# How a nanobody's loops fit an acyl carrier protein

The starting design was a 118-residue nanobody (VHH), modelled with all three CDR loops against a largely helical, acidic face of an acyl carrier protein from Mollicutes.

Target sequence: MDYTDQIIKELKKQGVKGNLTSNTNLKEVGLDSLDLMDMVVKLEDKFNIMVPDEELENIKTIGDLDKLIIKLKG

Starting nanobody: EVQLVESGGGLVQPGGSLRLSCTASGMDFERNIFGWYRQAPGNQRELAATIVTALFADYADSVKGRFTISRDKNTVYLQMNSLKPEDTAVYYCHLLVFNRNGGKSDYWGQGTQVTVSS

Modelled complex:
């Protein structure tokens, strides 16, 4: 199942603006490192997953996060 | 116990370069963010750069284009190029750890002096 809408909702809570899609680059939305880590921790809690550090290094877009959540969802 | 050990500071001429390093020990786990802060005489400690991964690093405006933060697991680096007298400060390694109980813990190194002067 697609988690893109939930990810977008969380980004908007962090103050991110604009038209967010699965192709949106996370670096370009204006989040700093603290905001990014806070969001990751919140998503881990929400979906009861733990993201390995090496997977974080591969995350560029909202779509990448969606795919990772699908992969890790247990 | 988490410990941060900085190295690489020193005296350089304007336009010179230095590479700072900091190794964290006593941690095995948790999500974290490395940072480099600096404090010049008479000023408050200020953020210079932070890093989560190679794709997610942030810089203060005053150092963008001149400083590059990088990390290799538990070691963080700060490559400082085109140094100016205004960069003279004690540079502190910082580690922010996201604890499992939902809290955050800050760890600081003892600092390494960088002096940019002719």
């Amino acid at each position: 199942m697609d988690y893109t809408d939930q990810i977008i909702k969380e980004l908007k809570k962090q103050g991110v603006k604009g038209n967010l899609t699965s192709n949106t680059n996370l670096k370009e939305v204006g989040l700093d490192s603290l905001d990014l880590m806070d969001m990751v921790v919140k998503l881990e809690d929400k979906f009861n997953i733990m993201v390995p550090d090496e997977e974080l290094e591969n995350i560029k877009t909202i779509g990448d996060l969606d795919k990772l959540i699908i992969k890790l969802k247990g | 116990e988490v410990q941060l050990v900085e190295s690489g500071g020193g005296l350089v001429q304007p336009g010179g370069s230095l590479r700072l390093s900091c190794t964290a020990s006593g941690m095995d786990f948790e999500r974290n963010i490395f940072g480099w802060y600096r404090q010049a005489p008479g000023n408050q400690r200020e953020l210079a750069a932070t890093i989560v991964t190679a794709l997610f690093a942030d810089y203060a405006d005053s150092v963008k284009g001149r400083f590059t933060i990088s990390r290799d697991k538990n070691t963080v680096y700060l490559q400082m190029n085109s140094l100016k007298p205004e960069d003279t400060a004690v540079y502190y390694c910082h580690l922010l750890v996201f604890n499992r109980n939902g809290g955050k813990s800050d760890y600081w190194g003892q600092g390494t002096q960088v002096t940019v002067s002719s």

Numbering is sequential along each chain and follows no antibody scheme. All structures and binding outcomes here were computed, and none was measured.

In CDR1, Arg31 lay against the target's Met37, formed salt bridges with Glu44 and Asp53, and hydrogen-bonded to the Val51 backbone. The binder's Ile33, Val52 and Phe98 gathered around the target's Ser33, Leu34 and Met37. In CDR2, Phe56 rested on the target's Leu26, Lys27 and Leu36, while Thr50 and Asp58 hydrogen-bonded to its Ser33. In CDR3, Lys104 paired with the target's Asp38.

## CDR1 and the patch around the target's Met37

The mutant E30T+N101G ranked higher than the start and became the current lead. Neither original residue had held a lasting contact, and Thr30 only grazed the target's Asp53. Binder Arg31 lost its bonds to Val51 and Asp53 but settled against Glu44, while binder Phe98 gained contact with Val41. Removing a negative charge near an acidic surface may have helped, though the swaps were not separated.

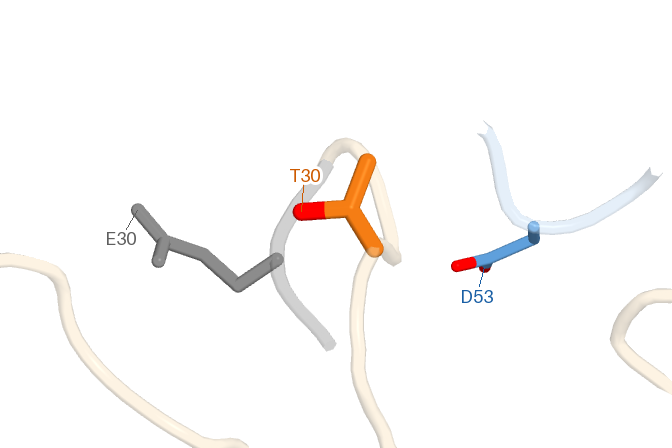
E30T near the target's Asp53, with the old side chain gray, the new one orange and target residues blue. Dashes in these pictures mark polar contacts in a single prediction; a bond that most other predictions lack is treated as absent in the text.

T30P+N32L+F98L ranked far lower, and the model could not place it reliably. Phe98 had covered the target's Leu34, Met37, Asp38 and Val41. A smaller leucine might cover less, and proline might strain CDR1, but both explanations are guesses without a dependable structure.

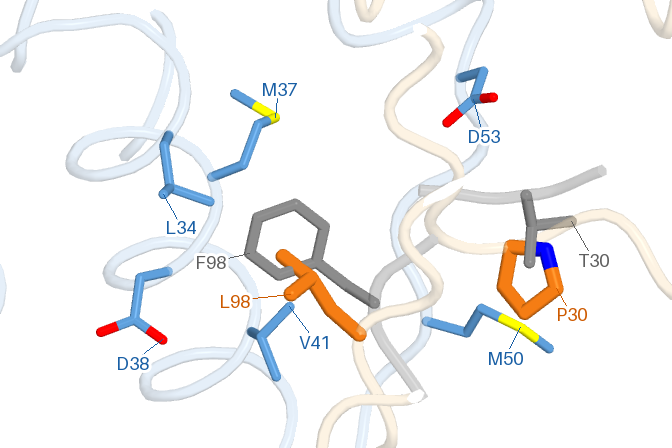
F98L and T30P with the target's Leu34, Met37, Val41 and Asp53.

R31K+I33V+V52A was expected to enhance affinity greatly and took over as the current lead. Lys31 kept the salt bridge to the target's Glu44, hydrogen-bonded to the Val51 backbone, and lay along Met37, Val41 and Leu56. Lysine suits such a site, with a hydrocarbon stem for the nonpolar residues and a charged tip for the polar ones. Val33 kept isoleucine's partners, while Ala52 gave up the target's Leu36 and Met37 and made a backbone hydrogen bond to Ser33. All three side chains shrank, so together they may have eased crowding.

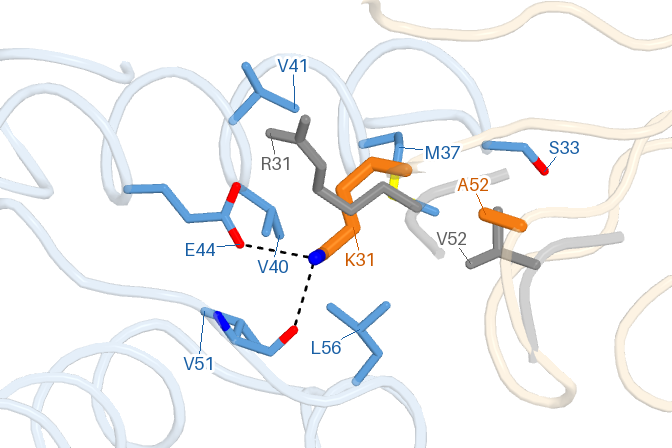
R31K and V52A with the target's Ser33, Met37, Glu44 and Val51.

## The flanks of CDR2 and CDR3

N32I+A57I+N99Y ranked better, and all three swaps were carried into the current lead. Their own contacts changed little: Ile32 still brushed the target's Met37, Ile57 kept a backbone hydrogen bond to Lys27, and Tyr99 just reached Val41. Elsewhere, binder Thr30 and the Lys31 backbone gained hydrogen bonds to Asp53, and binder Arg100 came against Glu44. The benefit may have come indirectly, through loop shape.

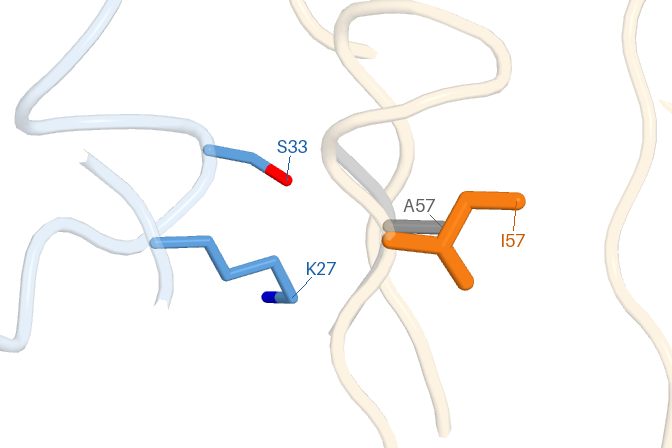
A57I beside the target's Lys27 and Ser33.

D28T+A54E+L55A ranked level with the current lead and was not kept. Binder position 28 stayed clear of the target, Glu54 kept the backbone hydrogen bond to Glu57, and Ala55 still touched Lys60. A backbone bond can survive a side-chain change, which may explain the tolerance at 54.

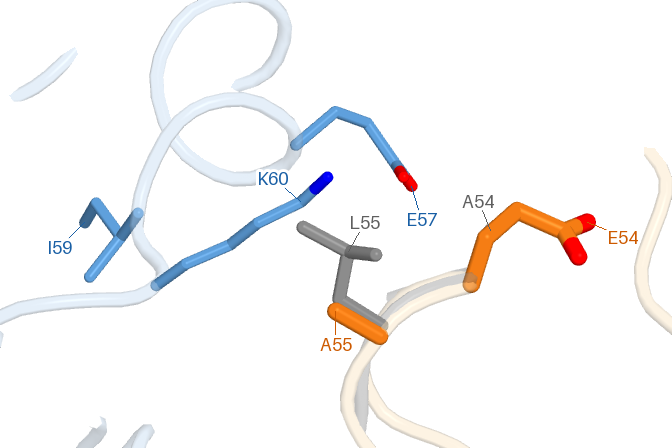
L55A and A54E beside the target's Glu57 and Lys60.

A54L+R100F was predicted to be very harmful. Arg100 had hydrogen-bonded to the target's Asn48 and Glu44 backbone. Phe100 lay against Glu44, Asp45 and Met50, but offered neither a side-chain donor nor a positive charge to that acidic patch. Leu54 also lost the bond to the target's Glu57, and binder Gly101 lost its backbone pairing with Val41, so either swap could have been responsible.

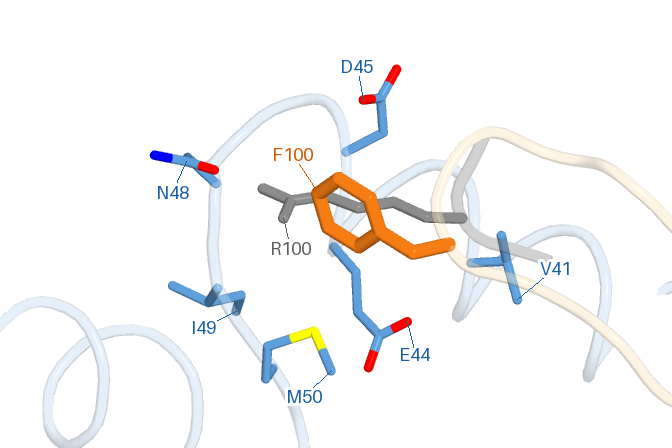
R100F among the target's Glu44, Asp45, Asn48 and Met50.

## The central site and its supporting residues

With K31Y+V33Q+T50Q, the ranking fell sharply. Tyr31 made extensive contact, including with the target's Val40 and Leu56, but replaced the Glu44 salt bridge with a neutral hydrogen bond. Gln33 lost contact with the target's Met37, and both glutamines hydrogen-bonded to its Ser33. The new bonds apparently could not compensate for the lost charge pairing and nonpolar fit.

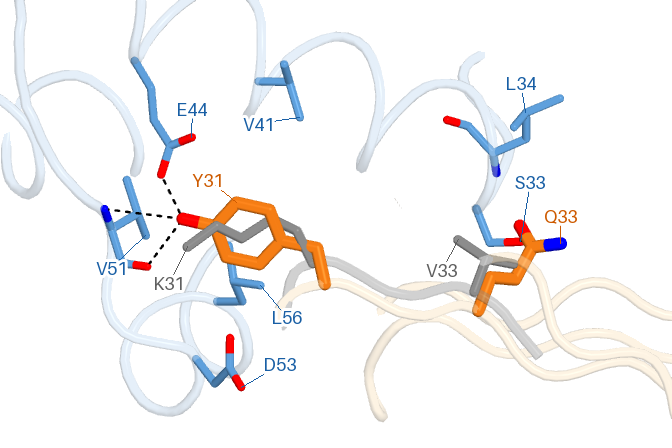
K31Y and V33Q with the target's Ser33, Leu34, Glu44 and Val51.

I32T+I57G+Y99G ranked lower, although the direct contacts at those positions were unchanged. Binder Asp58 lost its salt bridge to the target's Lys27, and binder Arg100 let go of Asn48. Glycine makes a backbone more flexible, so the larger residues may have been steadying their neighbours.

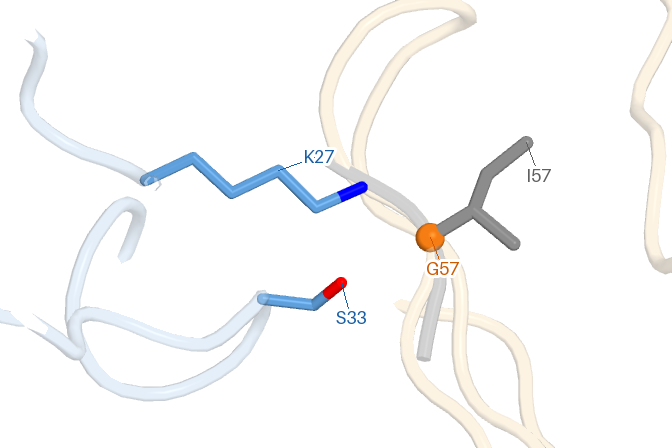
I57G beside the target's Lys27 and Ser33.

A54E+L55A, this time without D28T, was predicted to be harmless but brought no gain, and the current lead stayed. The contacts with the target's Glu57 and Lys60 again survived, suggesting that leucine's bulk at binder position 55 added little.

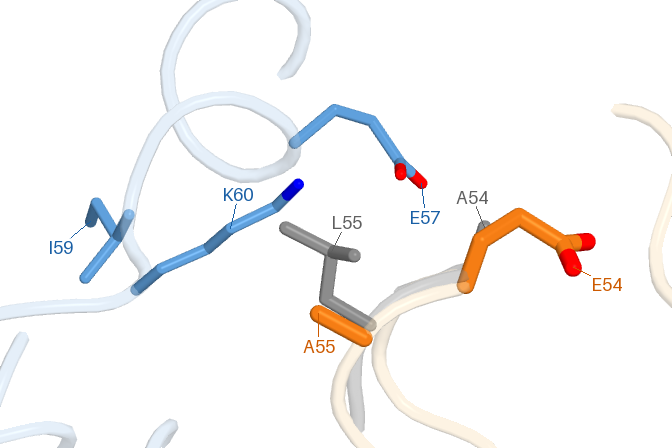
L55A and A54E next to the target's Glu57, Ile59 and Lys60.

## Shape and charge across the three loops

F56M+G101E+G102D was expected to reduce affinity substantially. Met56 retained the target's Leu36 but lost Leu26 and Lys27, which the aromatic ring had reached. Glu101 traded the backbone pairing with the target's Val41 for a backbone bond to Asp45, and Asp102 sat close to the like-charged Asp38. Poorer packing and repulsion were both plausible causes.

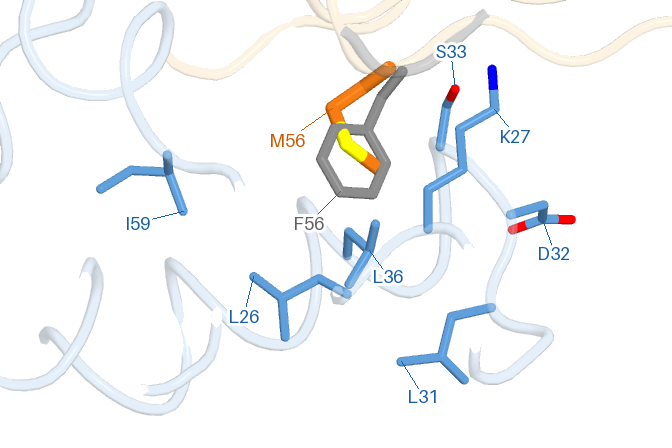
F56M with the target's Leu26, Lys27 and Leu36.

I32R+T53K+R100H ranked much worse, despite new salt bridges from Arg32 to the target's Asp53 and from Lys53 to its Glu57. Lys53 lost threonine's contact with the target's Leu56, the shorter His100 no longer reached Asn48, and binder Thr30 and Lys31 lost their bonds to Asp53. Exposed salt bridges compete with water and may have been worth less than the contacts they displaced.

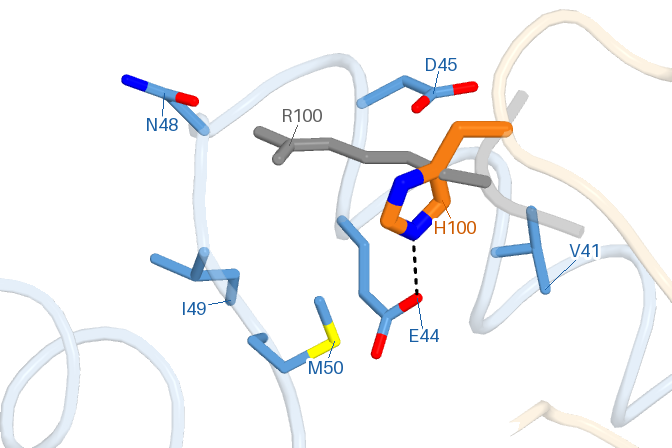
R100H with the target's Glu44, Asp45 and Asn48.

K31T+T53R also ranked far lower, with no trustworthy binding position. A threonine at 31 would lack lysine's reach and charge toward the target's Glu44, and an arginine might crowd the spot beside its Leu56, but neither idea could be checked against contacts.

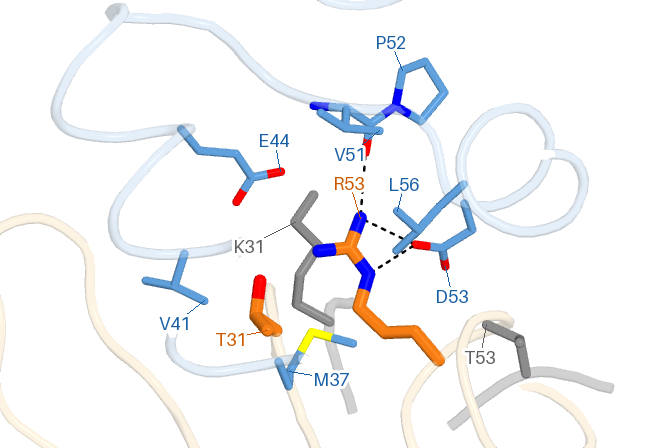
K31T and T53R with the target's Met37, Glu44, Asp53 and Leu56.

F29S+L55A+V97L left the ranking essentially unchanged and was set aside. Phe29 had only skimmed the target's Asp53, neither Ser29 nor Leu97 engaged the target, and Ala55 again touched Lys60. Small gains and losses elsewhere seemed to cancel.

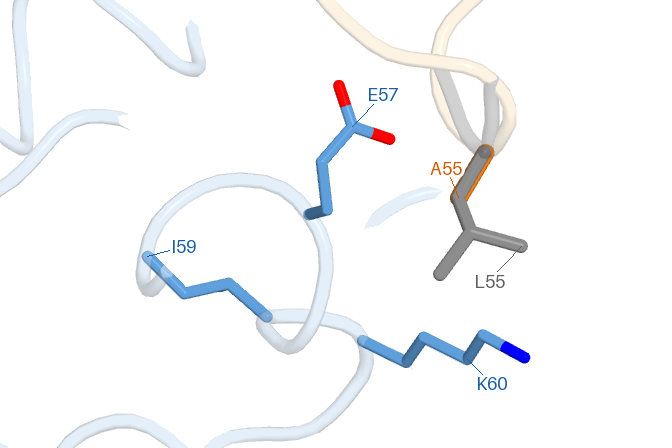
L55A beside the target's Glu57 and Lys60.

I57D+G101K was predicted to be harmless, without displacing the current lead. Asp57 formed a salt bridge with the target's Lys27 while binder Asp58 lost its own, so the interaction simply moved. Lys101 exchanged the backbone bond to the target's Val41 for one to Asp45. Glycine was therefore not indispensable there, at least in this combination.

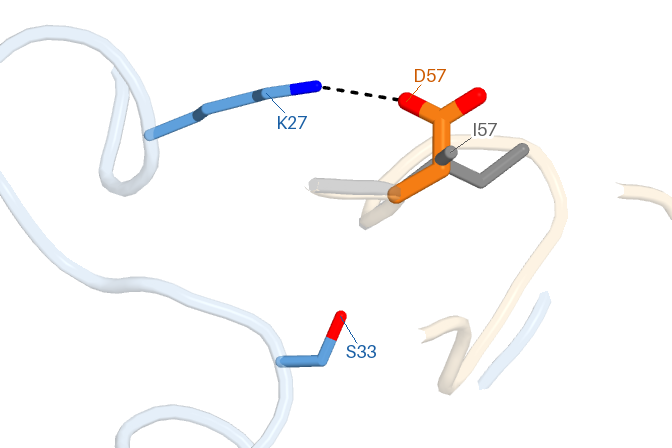
I57D beside the target's Lys27 and Ser33.

For F29H+T53I+G101E, a large drop in affinity was expected. Ile53 added contact with the target's Leu36, but His29 and Glu101 held no lasting contacts. The CDR1 hydrogen bonds to the target's Asp53 disappeared, as did binder Asp58's bridge to Lys27. The bulkier isoleucine may have shifted the loops, and Glu101 again put negative charge near an acidic helix.

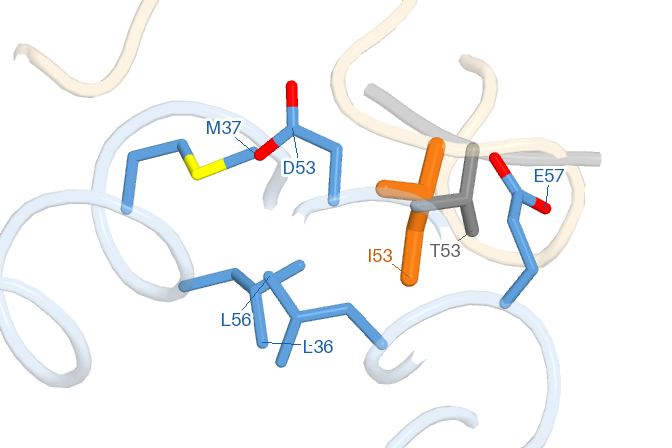
T53I with the target's Leu36, Leu56 and Glu57.

## Binder position 31 and the CDR2 aromatic site

T30K+K31I+T53R was predicted to be severely harmful, and its placement was too uncertain to interpret. It removed the side chains that had bonded to the target's Asp53 and Glu44, and again enlarged binder position 53. Any of these changes could have mattered.

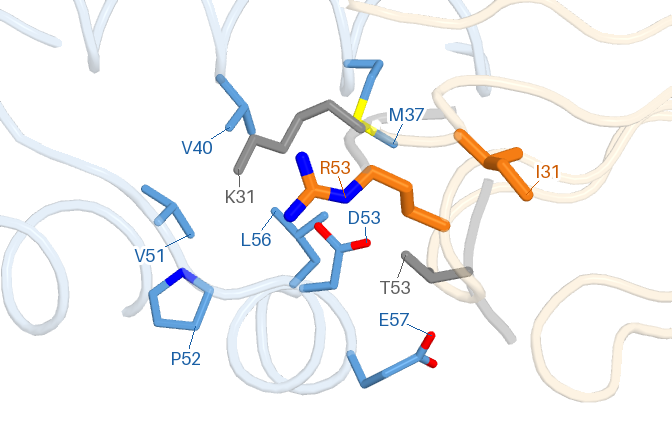
T53R and K31I, laid onto the earlier design's pose, with the target's Met37, Val51, Asp53 and Leu56.

F29P+K31R+L96N ranked far below the current lead. The restored Arg31 looked well connected, with salt bridges to the target's Glu44 and Asp53, and Asn96 touched Leu34. However, binder Thr30 and Arg100 lost hydrogen bonds to Asp53 and Asn48 respectively. These contacts did not explain so large a drop, and the proline or the loss of nonpolar Leu96 may have disturbed the loops.

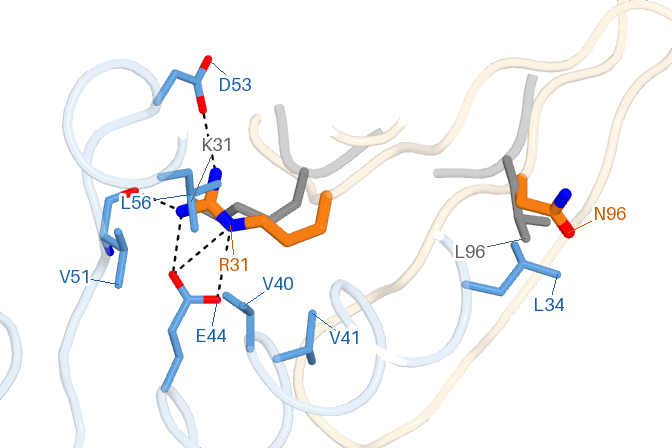
K31R and L96N with the target's Leu34, Glu44 and Asp53.

F56R+Y99D was predicted to be strongly harmful. Arg56 left the target's Leu26, Lys27 and Leu36 for Asp32, Ser33 and the Leu31 backbone, and its CDR2 neighbours lost contacts with Glu57, Lys60 and Lys27. A charged group probably suited the leucine-lined site poorly. Asp99 still only brushed the target's Val41, but added negative charge near the acidic face.

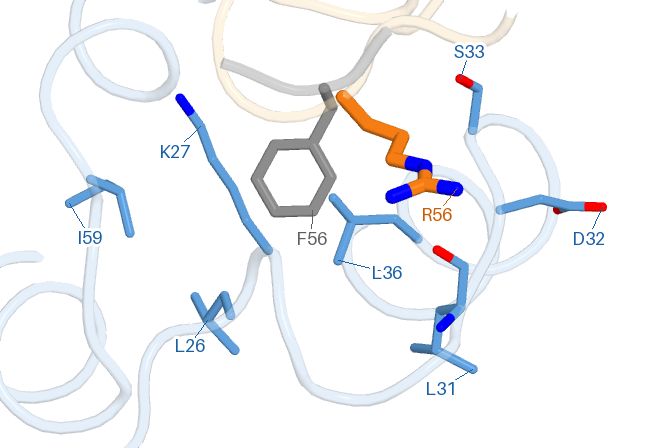
F56R with the target's Leu26, Leu31, Asp32 and Leu36.

L55V+F56W+I57V ranked on a par with the current lead and was not adopted. Trp56 kept phenylalanine's partners, reached the target's Leu31 and Asp32, and hydrogen-bonded to the Ile59 backbone. Val55 took over the backbone bond to the target's Lys27, while binder Ala54 lost its bond to Glu57 and Asp58 lost its salt bridge. The site seemed to accept a larger aromatic, with no net benefit in this mutant.

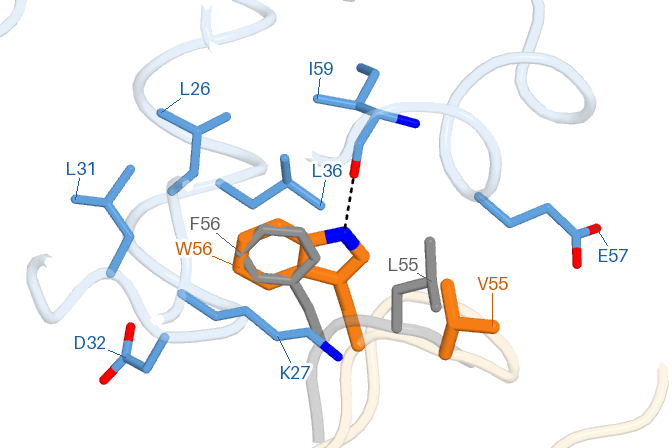
F56W and L55V with the target's Leu26, Lys27, Leu36 and Glu57.

## The whole interface

The best design overall carried E30T+R31K+N32I+I33V+V52A+A57I+N99Y+N101G. It ranked far higher than the start, and its interface was predicted with confidence.

Final nanobody: EVQLVESGGGLVQPGGSLRLSCTASGMDFTKIVFGWYRQAPGNQRELAATIATALFIDYADSVKGRFTISRDKNTVYLQMNSLKPEDTAVYYCHLLVFYRGGGKSDYWGQGTQVTVSS

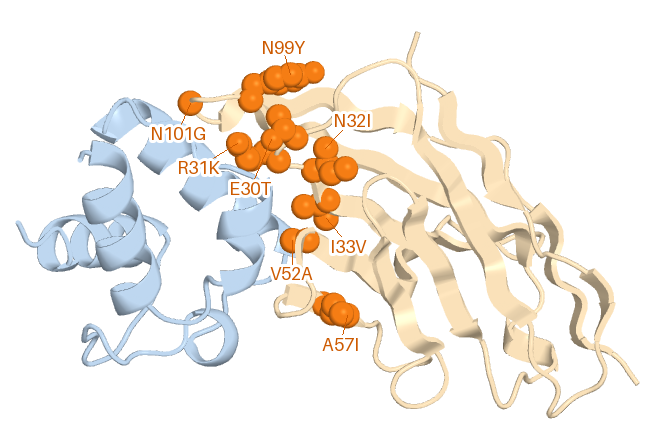
The final complex, with the target pale blue, the binder pale orange and side chains that differ from the start as orange spheres.

Because swaps always came in groups, the preferences at single positions are inferences. At the centre, the predictions favored binder Lys31, lying across the target's Met37 and Val41 and pairing with Glu44. Around it they favored compact residues: Thr30 bonding to Asp53, Val33 against Leu34 and Met37, Ala52 against Ser33, and Thr53 against the target's Leu56 and Glu57.

They also favored aromatic binder residues over the nonpolar patches, with Phe or Trp at 56 against the target's Leu26 and Leu36, and Phe98 over Leu34, Met37 and Val41. At the edges, binder Asp58 suited the target's Lys27 and Ser33, and Arg100 suited Glu44, Asp45 and Asn48. Binder position 55 tolerated smaller side chains, while the bulkier set at 32, 57 and 99 appeared to help indirectly.

The predictions argued against mutants that replaced the binder's Lys31 or Arg100, enlarged Thr53, removed the aromatic ring at 56 or 98, put proline in CDR1, or added acidic residues to CDR3. New salt bridges were not enough when the existing packing and hydrogen bonds were disturbed.